Engineer: The target is a lipase family protein from Erythrobacteraceae, possibly a single domain of it: MARALRACAGAGAALLFSACATTDLSQARSPCVYEPGGWCGFTRELAAESWQYAQLANNSYKDEEELAHLPGDFVQAGEPQELESGYAYVIYDRHEPDDETGEPKLAERVIAFRGTEMDSFDDWVLGNIGELHNDRGWDTYAEQRKMLDEQGLDDVPIRLTGHSLGGAIAAYVALREARATSYAFNQSPRFSVPEQPTRTRRLAVSERGEALRSLPAGGGVFLQDALVVNCRPNGAPWKDHSIRKLAECLTWIAAYGDPRALESVRKNAIPKPPVECGPVDKEHPGDAPPEAVCRHHTRIGKN

The starting design is a 70-residue minibinder: GLTPELEFYIAAVLMLLLFRYERGEGDDEEFEDLYELAQDPEFLRFLERNRPETEEEWIELFRRFKRQRQ

Computed backbone of the complex, before any changes:
Amino acid sequence: MARALRACAGAGAALLFSACATTDLSQARSPCVYEPGGWCGFTRELAAESWQYAQLANNSYKDEEELAHLPGDFVQAGEPQELESGYAYVIYDRHEPDDETGEPKLAERVIAFRGTEMDSFDDWVLGNIGELHNDRGWDTYAEQRKMLDEQGLDDVPIRLTGHSLGGAIAAYVALREARATSYAFNQSPRFSVPEQPTRTRRLAVSERGEALRSLPAGGGVFLQDALVVNCRPNGAPWKDHSIRKLAECLTWIAAYGDPRALESVRKNAIPKPPVECGPVDKEHPGDAPPEAVCRHHTRIGKN
Amino acid sequence: GLTPELEFYIAAVLMLLLFRYERGEGDDEEFEDLYELAQDPEFLRFLERNRPETEEEWIELFRRFKRQRQ
């Protein structure tokens, strides 16, 4: 007995495909289905730009298992900082050999913000996250910028990152500071816009189905470049909020063109995203998936 | 649109869900219910009328609302 047809509209197969495609438009039905992993070039480019910062955002949580650092990449600088009301951050530094001496020279500093620890809902309700945490994020940036400038390192960039509430802090500070870049991951969409917003690089990356995307967006969201990925098309919204899973997916996507991302995939045993199907070929960053795991691409009318 | 007060309750229910999920407190049915109720105007007004203060009070109101709706 044939399985029941979907009752999408009672129209022909074209309408059925259109109605069913609204549940998952990522890899199997993307306009880039023949590109590496089914990822469009802009997605691979933005993943290549952001995968390291997503990993630092993950690693900034003291209770999270770290994604291992590659040799010659970012390492934690000093101790993690925690302040009243749950505001917290971690500093990460990347060094490169000096062209003249070969000695390590600071090439980049990253501030990874955390808003509130995940175990303090009562503090969140009391409204201590709002403008106070944005201003604290600004103060932290300004202190680090002053510190580097006084050391003659005024050409060393400071970049900002964070997950969830920390992502909103990073975006706010970058809107206010002309010398900063932000990378936000599954960010809270509710943050203030300063009076004189800058034209800095601000990138926000979100999993399509994650819980905070259900919140109304504040105006600041529209002052960012945005990437929405669909790495987990059938995931629960609270599970899709995971910075770990987003960082892993971005690293995997980046690995199609970035050898360091591929090394990170292998070192951290990063799994292939469930949404990615396709045959084994040399351009896939990890092990080829079994054909059977591509169930989200069920063909209508072929059984 | 939504009023700022209603937007706060939507955000609070979603954050309650996320905090409890990360702490391993609750189960998939409760998480699904919280997610759905975060977007339920009747539940949001119920919270607004009762003005919970602590996480325990928020959870009690959530469970009470579910029982009354059954």

Where does it sit?

Analyst: Binder helix 1 lies across a largely hydrophobic site that includes target F121, W124 and L215, with target R190 near the start of the helix. Helix 2 meets target W238, and helix 4 reaches target F121 and D122. All structures and outcomes here are model predictions, untested by experiment.

Engineer: Would E22Y with D28E help or hurt the interaction?

Analyst: Hurt, badly, in the prediction. In the starting design, our baseline, binder E22 touches target M118 and sits near the like-charged target E64, while binder D28 only grazes target W238 and K239. Tyrosine removes a charge but adds bulk. The variant has no reliable pose, so the cause is unclear.

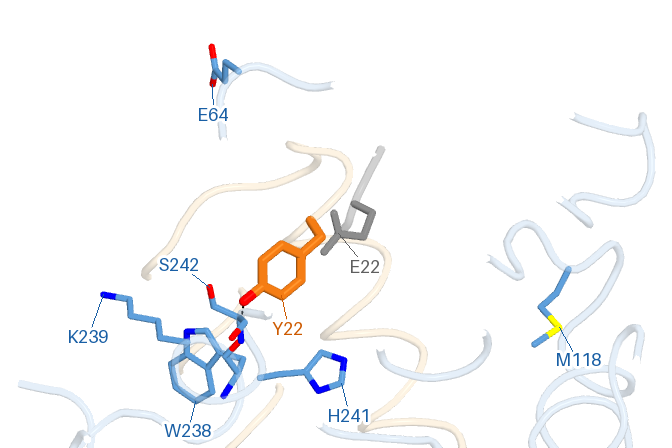
E22Y, with the old side chain gray, the new one orange, and target residues including E64 and M118 blue. Here and below, any dashes link polar atoms that lie close in one sampled model; only those that persist from model to model count as bonds in the text.

Engineer: Is L14E with L17S an improvement or a regression?

Analyst: A large predicted regression. These helix 1 leucines rest against target L215 and W238 respectively, and without them the binder cannot be placed with confidence. Polar side chains are probably poor partners for that greasy surface.

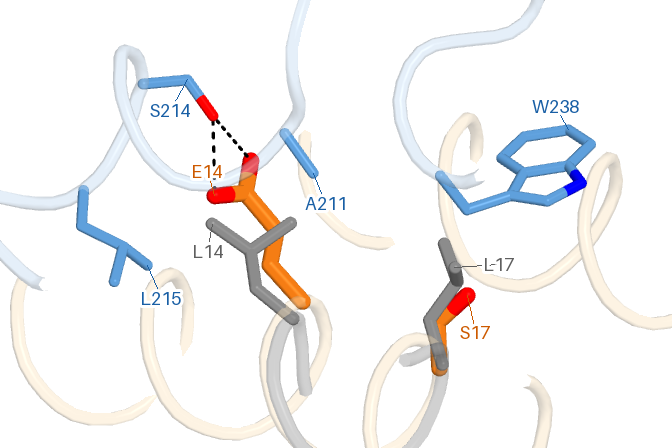
L14E and L17S beside target L215 and W238.

Engineer: Is A12Q with D28E likely to make the binder stickier?

Analyst: No, it is predicted to be far less sticky, with no dependable pose. Binder A12 tucks against target F121 and W124, where glutamine may not fit. D28E is also in the E22Y variant, however, so it cannot be cleared of blame.

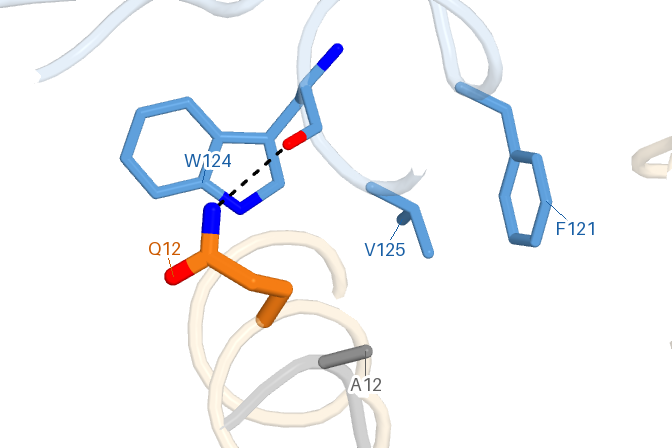
A12Q beside target F121, W124 and V125.

Engineer: Does E7Q with W58F compromise binding?

Analyst: No, it is modelled to match the baseline. Binder position 7 loses its salt bridge to target R190 but still touches target P216. The smaller ring at 58 keeps target F121 and gives up V125, and binder Y9 now reaches both. The salt bridge looks dispensable, but neither mutation is kept.

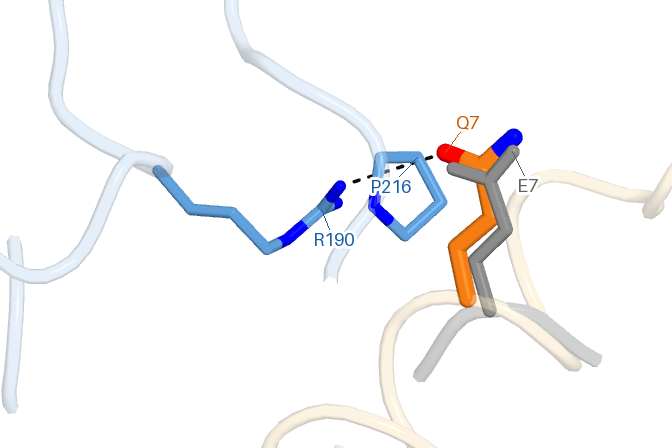
E7Q beside target R190 and P216.

Engineer: Does Y21F with F31V hurt binding?

Analyst: Yes, predicted binding falls sharply. Both positions still touch target W238, but binder residue 21 loses target K239, and binder I10 loses target L215. Valine may cover the broad tryptophan ring less well than phenylalanine, though this pair cannot separate the two effects.

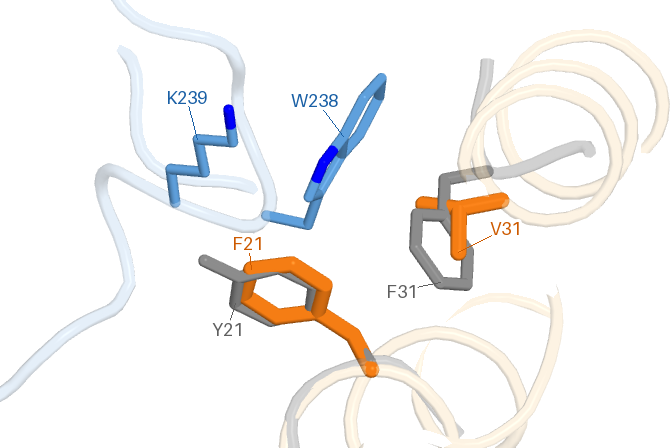
Y21F and F31V beside target W238 and K239.

Engineer: Would E7D with E55K help or hurt?

Analyst: Hurt, by the model's estimate. The shorter binder D7 loses the salt bridge to target R190. Binder K55 retains glutamate's contact with target F121 and its backbone hydrogen bond to target D122, but binder E56 now lies near that aspartate, possibly adding repulsion.

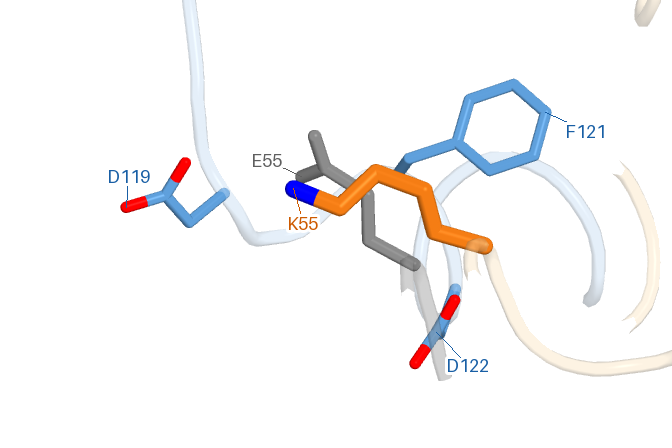
E55K beside target D119, F121 and D122.

Engineer: Is E7Q with F8M an improvement or a regression?

Analyst: Neither; predicted binding is on par, so the baseline stays. Binder Q7 trades the salt bridge with target R190 for a hydrogen bond. Binder position 8 exchanges target W124 and V125 for I129, suggesting some latitude there.

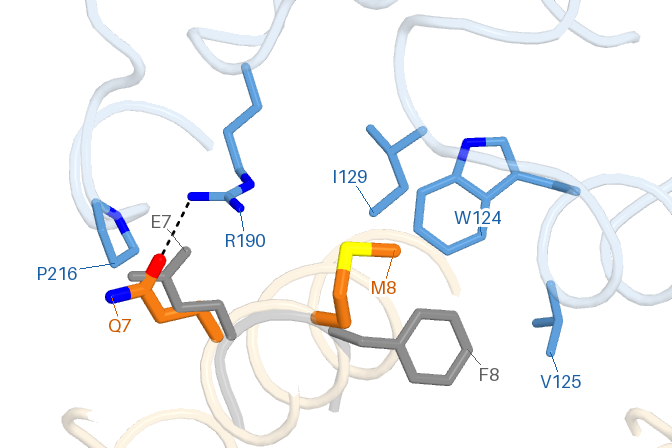
E7Q and F8M with target W124, V125, I129 and R190.

Engineer: Is E7I with R69Q likely to make the binder stickier?

Analyst: Yes, it is predicted to be stickier, and this becomes the baseline. Binder I7 packs against target R190 in place of the salt bridge, plausibly using the arginine's nonpolar stem, and binder Y35 gains packing with target S214. Binder position 69 has no stable target contact before or after, so E7I is the likelier contributor, though it is not isolated.

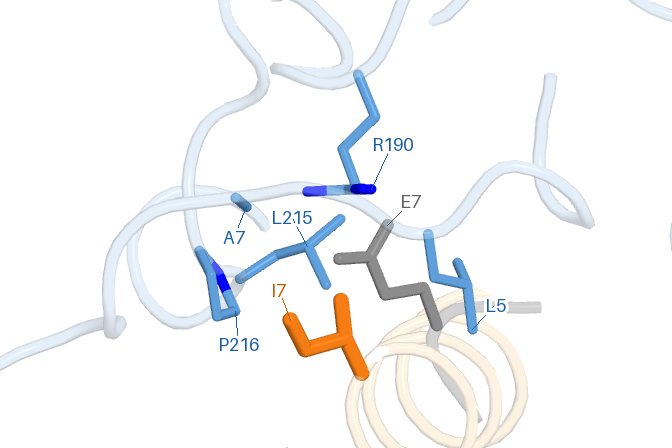
E7I beside target R190, L215 and P216.

Engineer: Does E32I with Y35S compromise binding?

Analyst: Yes, severely in the prediction, which yields no trustworthy pose. On binder helix 2, E32 touches target W238, while Y35 spans target A211, S214, P237 and W238. Serine probably cannot fill the ring's space, although E32I may also contribute.

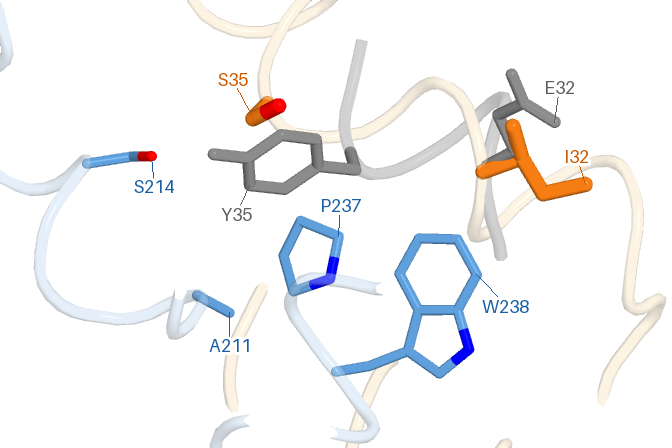
Y35S and E32I laid onto the earlier design's pose, beside target A211, S214, P237 and W238.

Engineer: Does I10K with W58Y hurt binding?

Analyst: No, it is predicted to help, and both mutations join the baseline. Binder I10 touches only target L215; lysine keeps that contact, packs against target S214 and hydrogen-bonds to its backbone. A long carbon chain with a polar tip seems suited to this spot. Binder Y58 retains target F121 but loses V125. Either mutation could contribute to the gain.

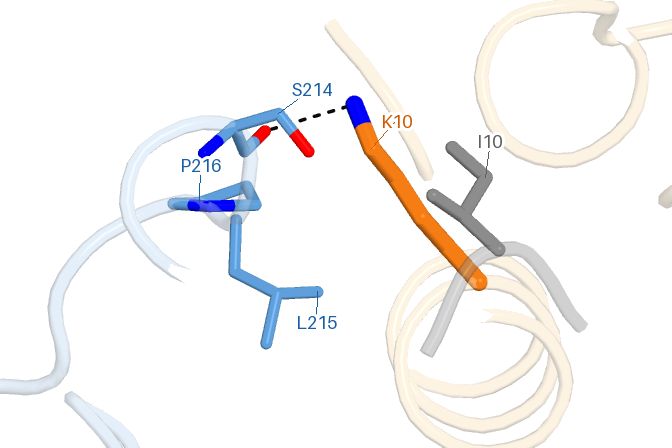
I10K beside target S214, L215 and P216.

Engineer: Would I7D with E29Q help or hurt?

Analyst: Hurt, the model predicts. Binder I7 packs against target R190 and P216, whereas aspartate scarcely reaches them. Binder position 29 makes no lasting contact either way. An opposite charge near the arginine apparently does not make up for lost packing.

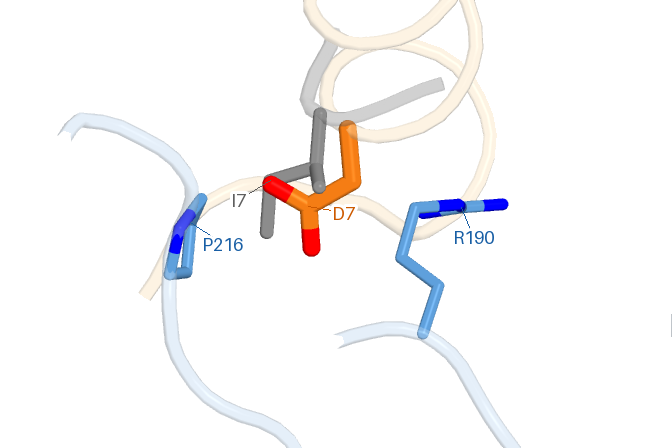
I7D beside target R190 and P216.

Engineer: Is L14S with Y21F an improvement or a regression?

Analyst: A predicted regression. Serine only brushes target L212 and L215, which binder L14 covers, and binder K10 and Q39 lose hydrogen bonds to target S214. Binder F21 keeps tyrosine's contacts with target W238 and K239, so suspicion falls on L14S.

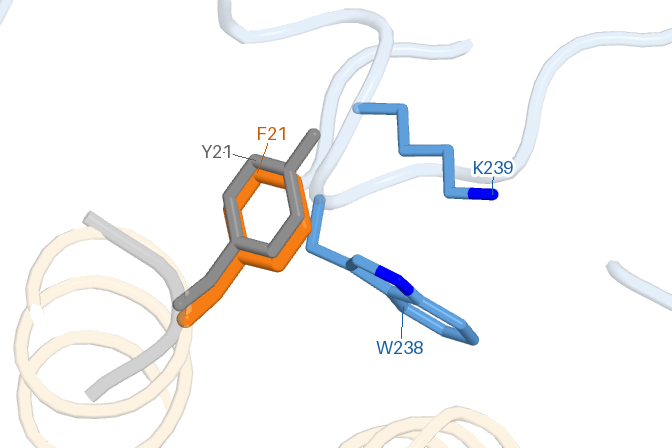
Y21F beside target W238 and K239.

Engineer: Is F8R with Y21F likely to make the binder stickier?

Analyst: No, binding is expected to be unchanged, and the baseline stays. Binder position 8 loses target W124 and finds no steady replacement, while binder F21 retains target W238 and K239. Since Y21F is tolerated here, F31V and L14S look more responsible for the earlier losses.

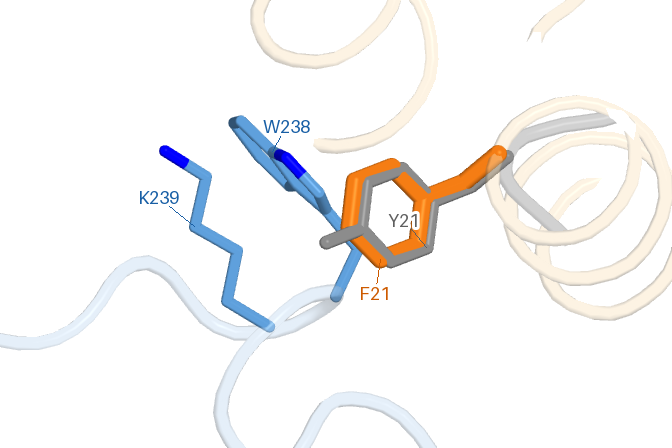
Y21F with target W238 and K239.

Engineer: Does I7V with Y58A compromise binding?

Analyst: No, its computed binding matches the baseline, which stands. Binder V7 keeps target P216 but loses R190, and even alanine at 58 touches target F121. Several contacts with target W124 disappear, perhaps offset by binder Y9 reaching target F121 and V125.

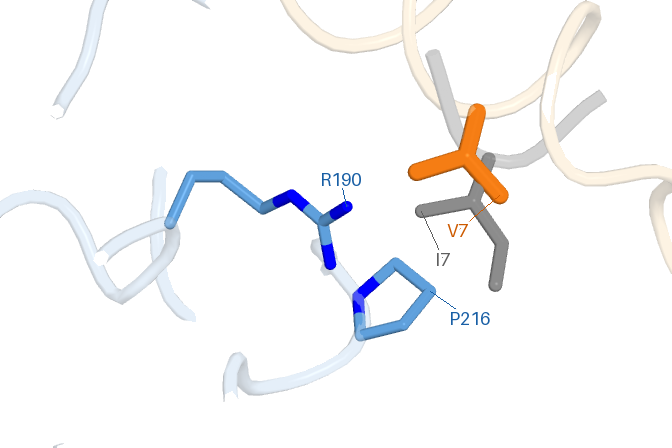
I7V beside target R190 and P216.

Engineer: Does L14I with E29K hurt binding?

Analyst: No, predicted binding is essentially unchanged, and neither is adopted. Binder I14 keeps target L215 and swaps L212 for A211, while binder position 29 still has no stable contact. Unlike serine or glutamate, isoleucine preserves the hydrophobic character that position 14 seems to need.

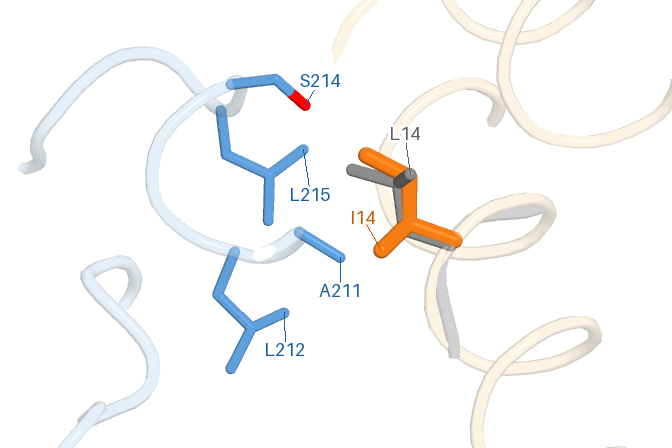
L14I beside target A211, L212 and L215.

Engineer: Would L17Q with E55D help or hurt?

Analyst: Hurt, according to the prediction. Binder Q17 still meets target W238, but offers a more polar surface than leucine. Binder D55 keeps target F121 and loses the backbone hydrogen bond to target D122, while binder F19 loses target S120 and F121. Either mutation could be responsible.

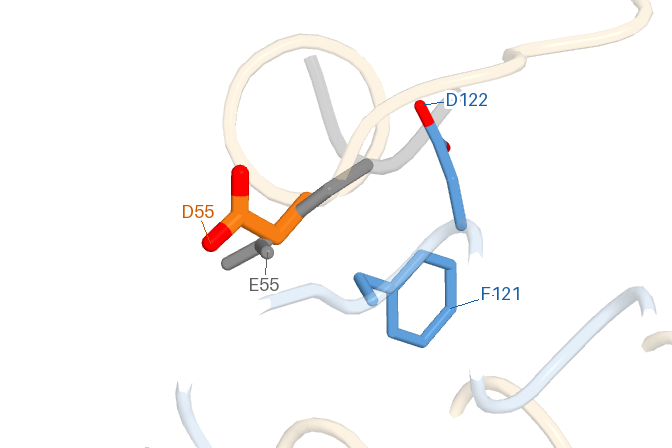
E55D beside target F121 and D122.

Engineer: Is L18M with E32D an improvement or a regression?

Analyst: A regression in modelled binding. Binder M18 touches target L212, W238 and H241 just as leucine does, and binder position 32 stays against target W238. The contacts do not explain the loss.

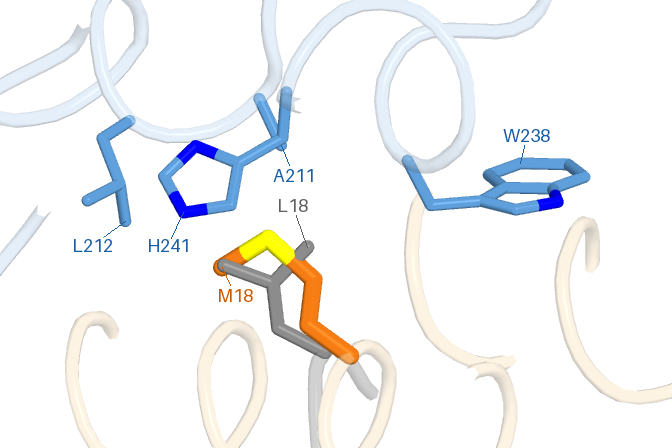
L18M beside target L212, W238 and H241.

Engineer: Which design comes out best overall?

Analyst: The one carrying E7I, I10K, W58Y and R69Q. It is predicted to bind far better than the start, with a confidently modelled interface: GLTPELIFYKAAVLMLLLFRYERGEGDDEEFEDLYELAQDPEFLRFLERNRPETEEEYIELFRRFKRQQQ

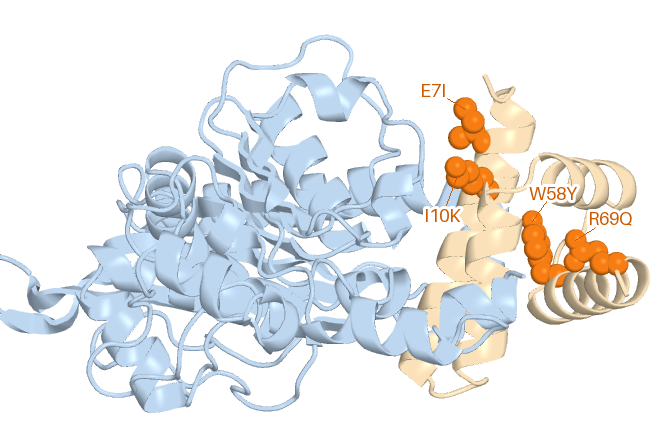
The final complex, with the target pale blue, the binder pale orange, and side chains that differ from the start as orange spheres.

Engineer: What does this target want from a binder?

Analyst: The predictions favor a hydrophobic face on helix 1, although paired mutations make most single-position lessons inferences. Binder A11, A12, M15, L16 and F19 cover the patch around target F121 and W124, with a small residue apparently preferred at 12. Binder position 14 suits leucine or isoleucine against target L215. Around target W238, the predictions favor keeping binder L17, L18 and E32, with aromatic rings at 21, 31 and 35.

They also favor a branched hydrophobic residue at binder position 7 near target P216, lysine at 10 to reach the backbone of target S214, and retaining binder E22 and E55. Binder positions 8 and 58 appear permissive. They disfavor aspartate at 7, polar residues at 14 or 17, and small replacements for the rings at 31 and 35.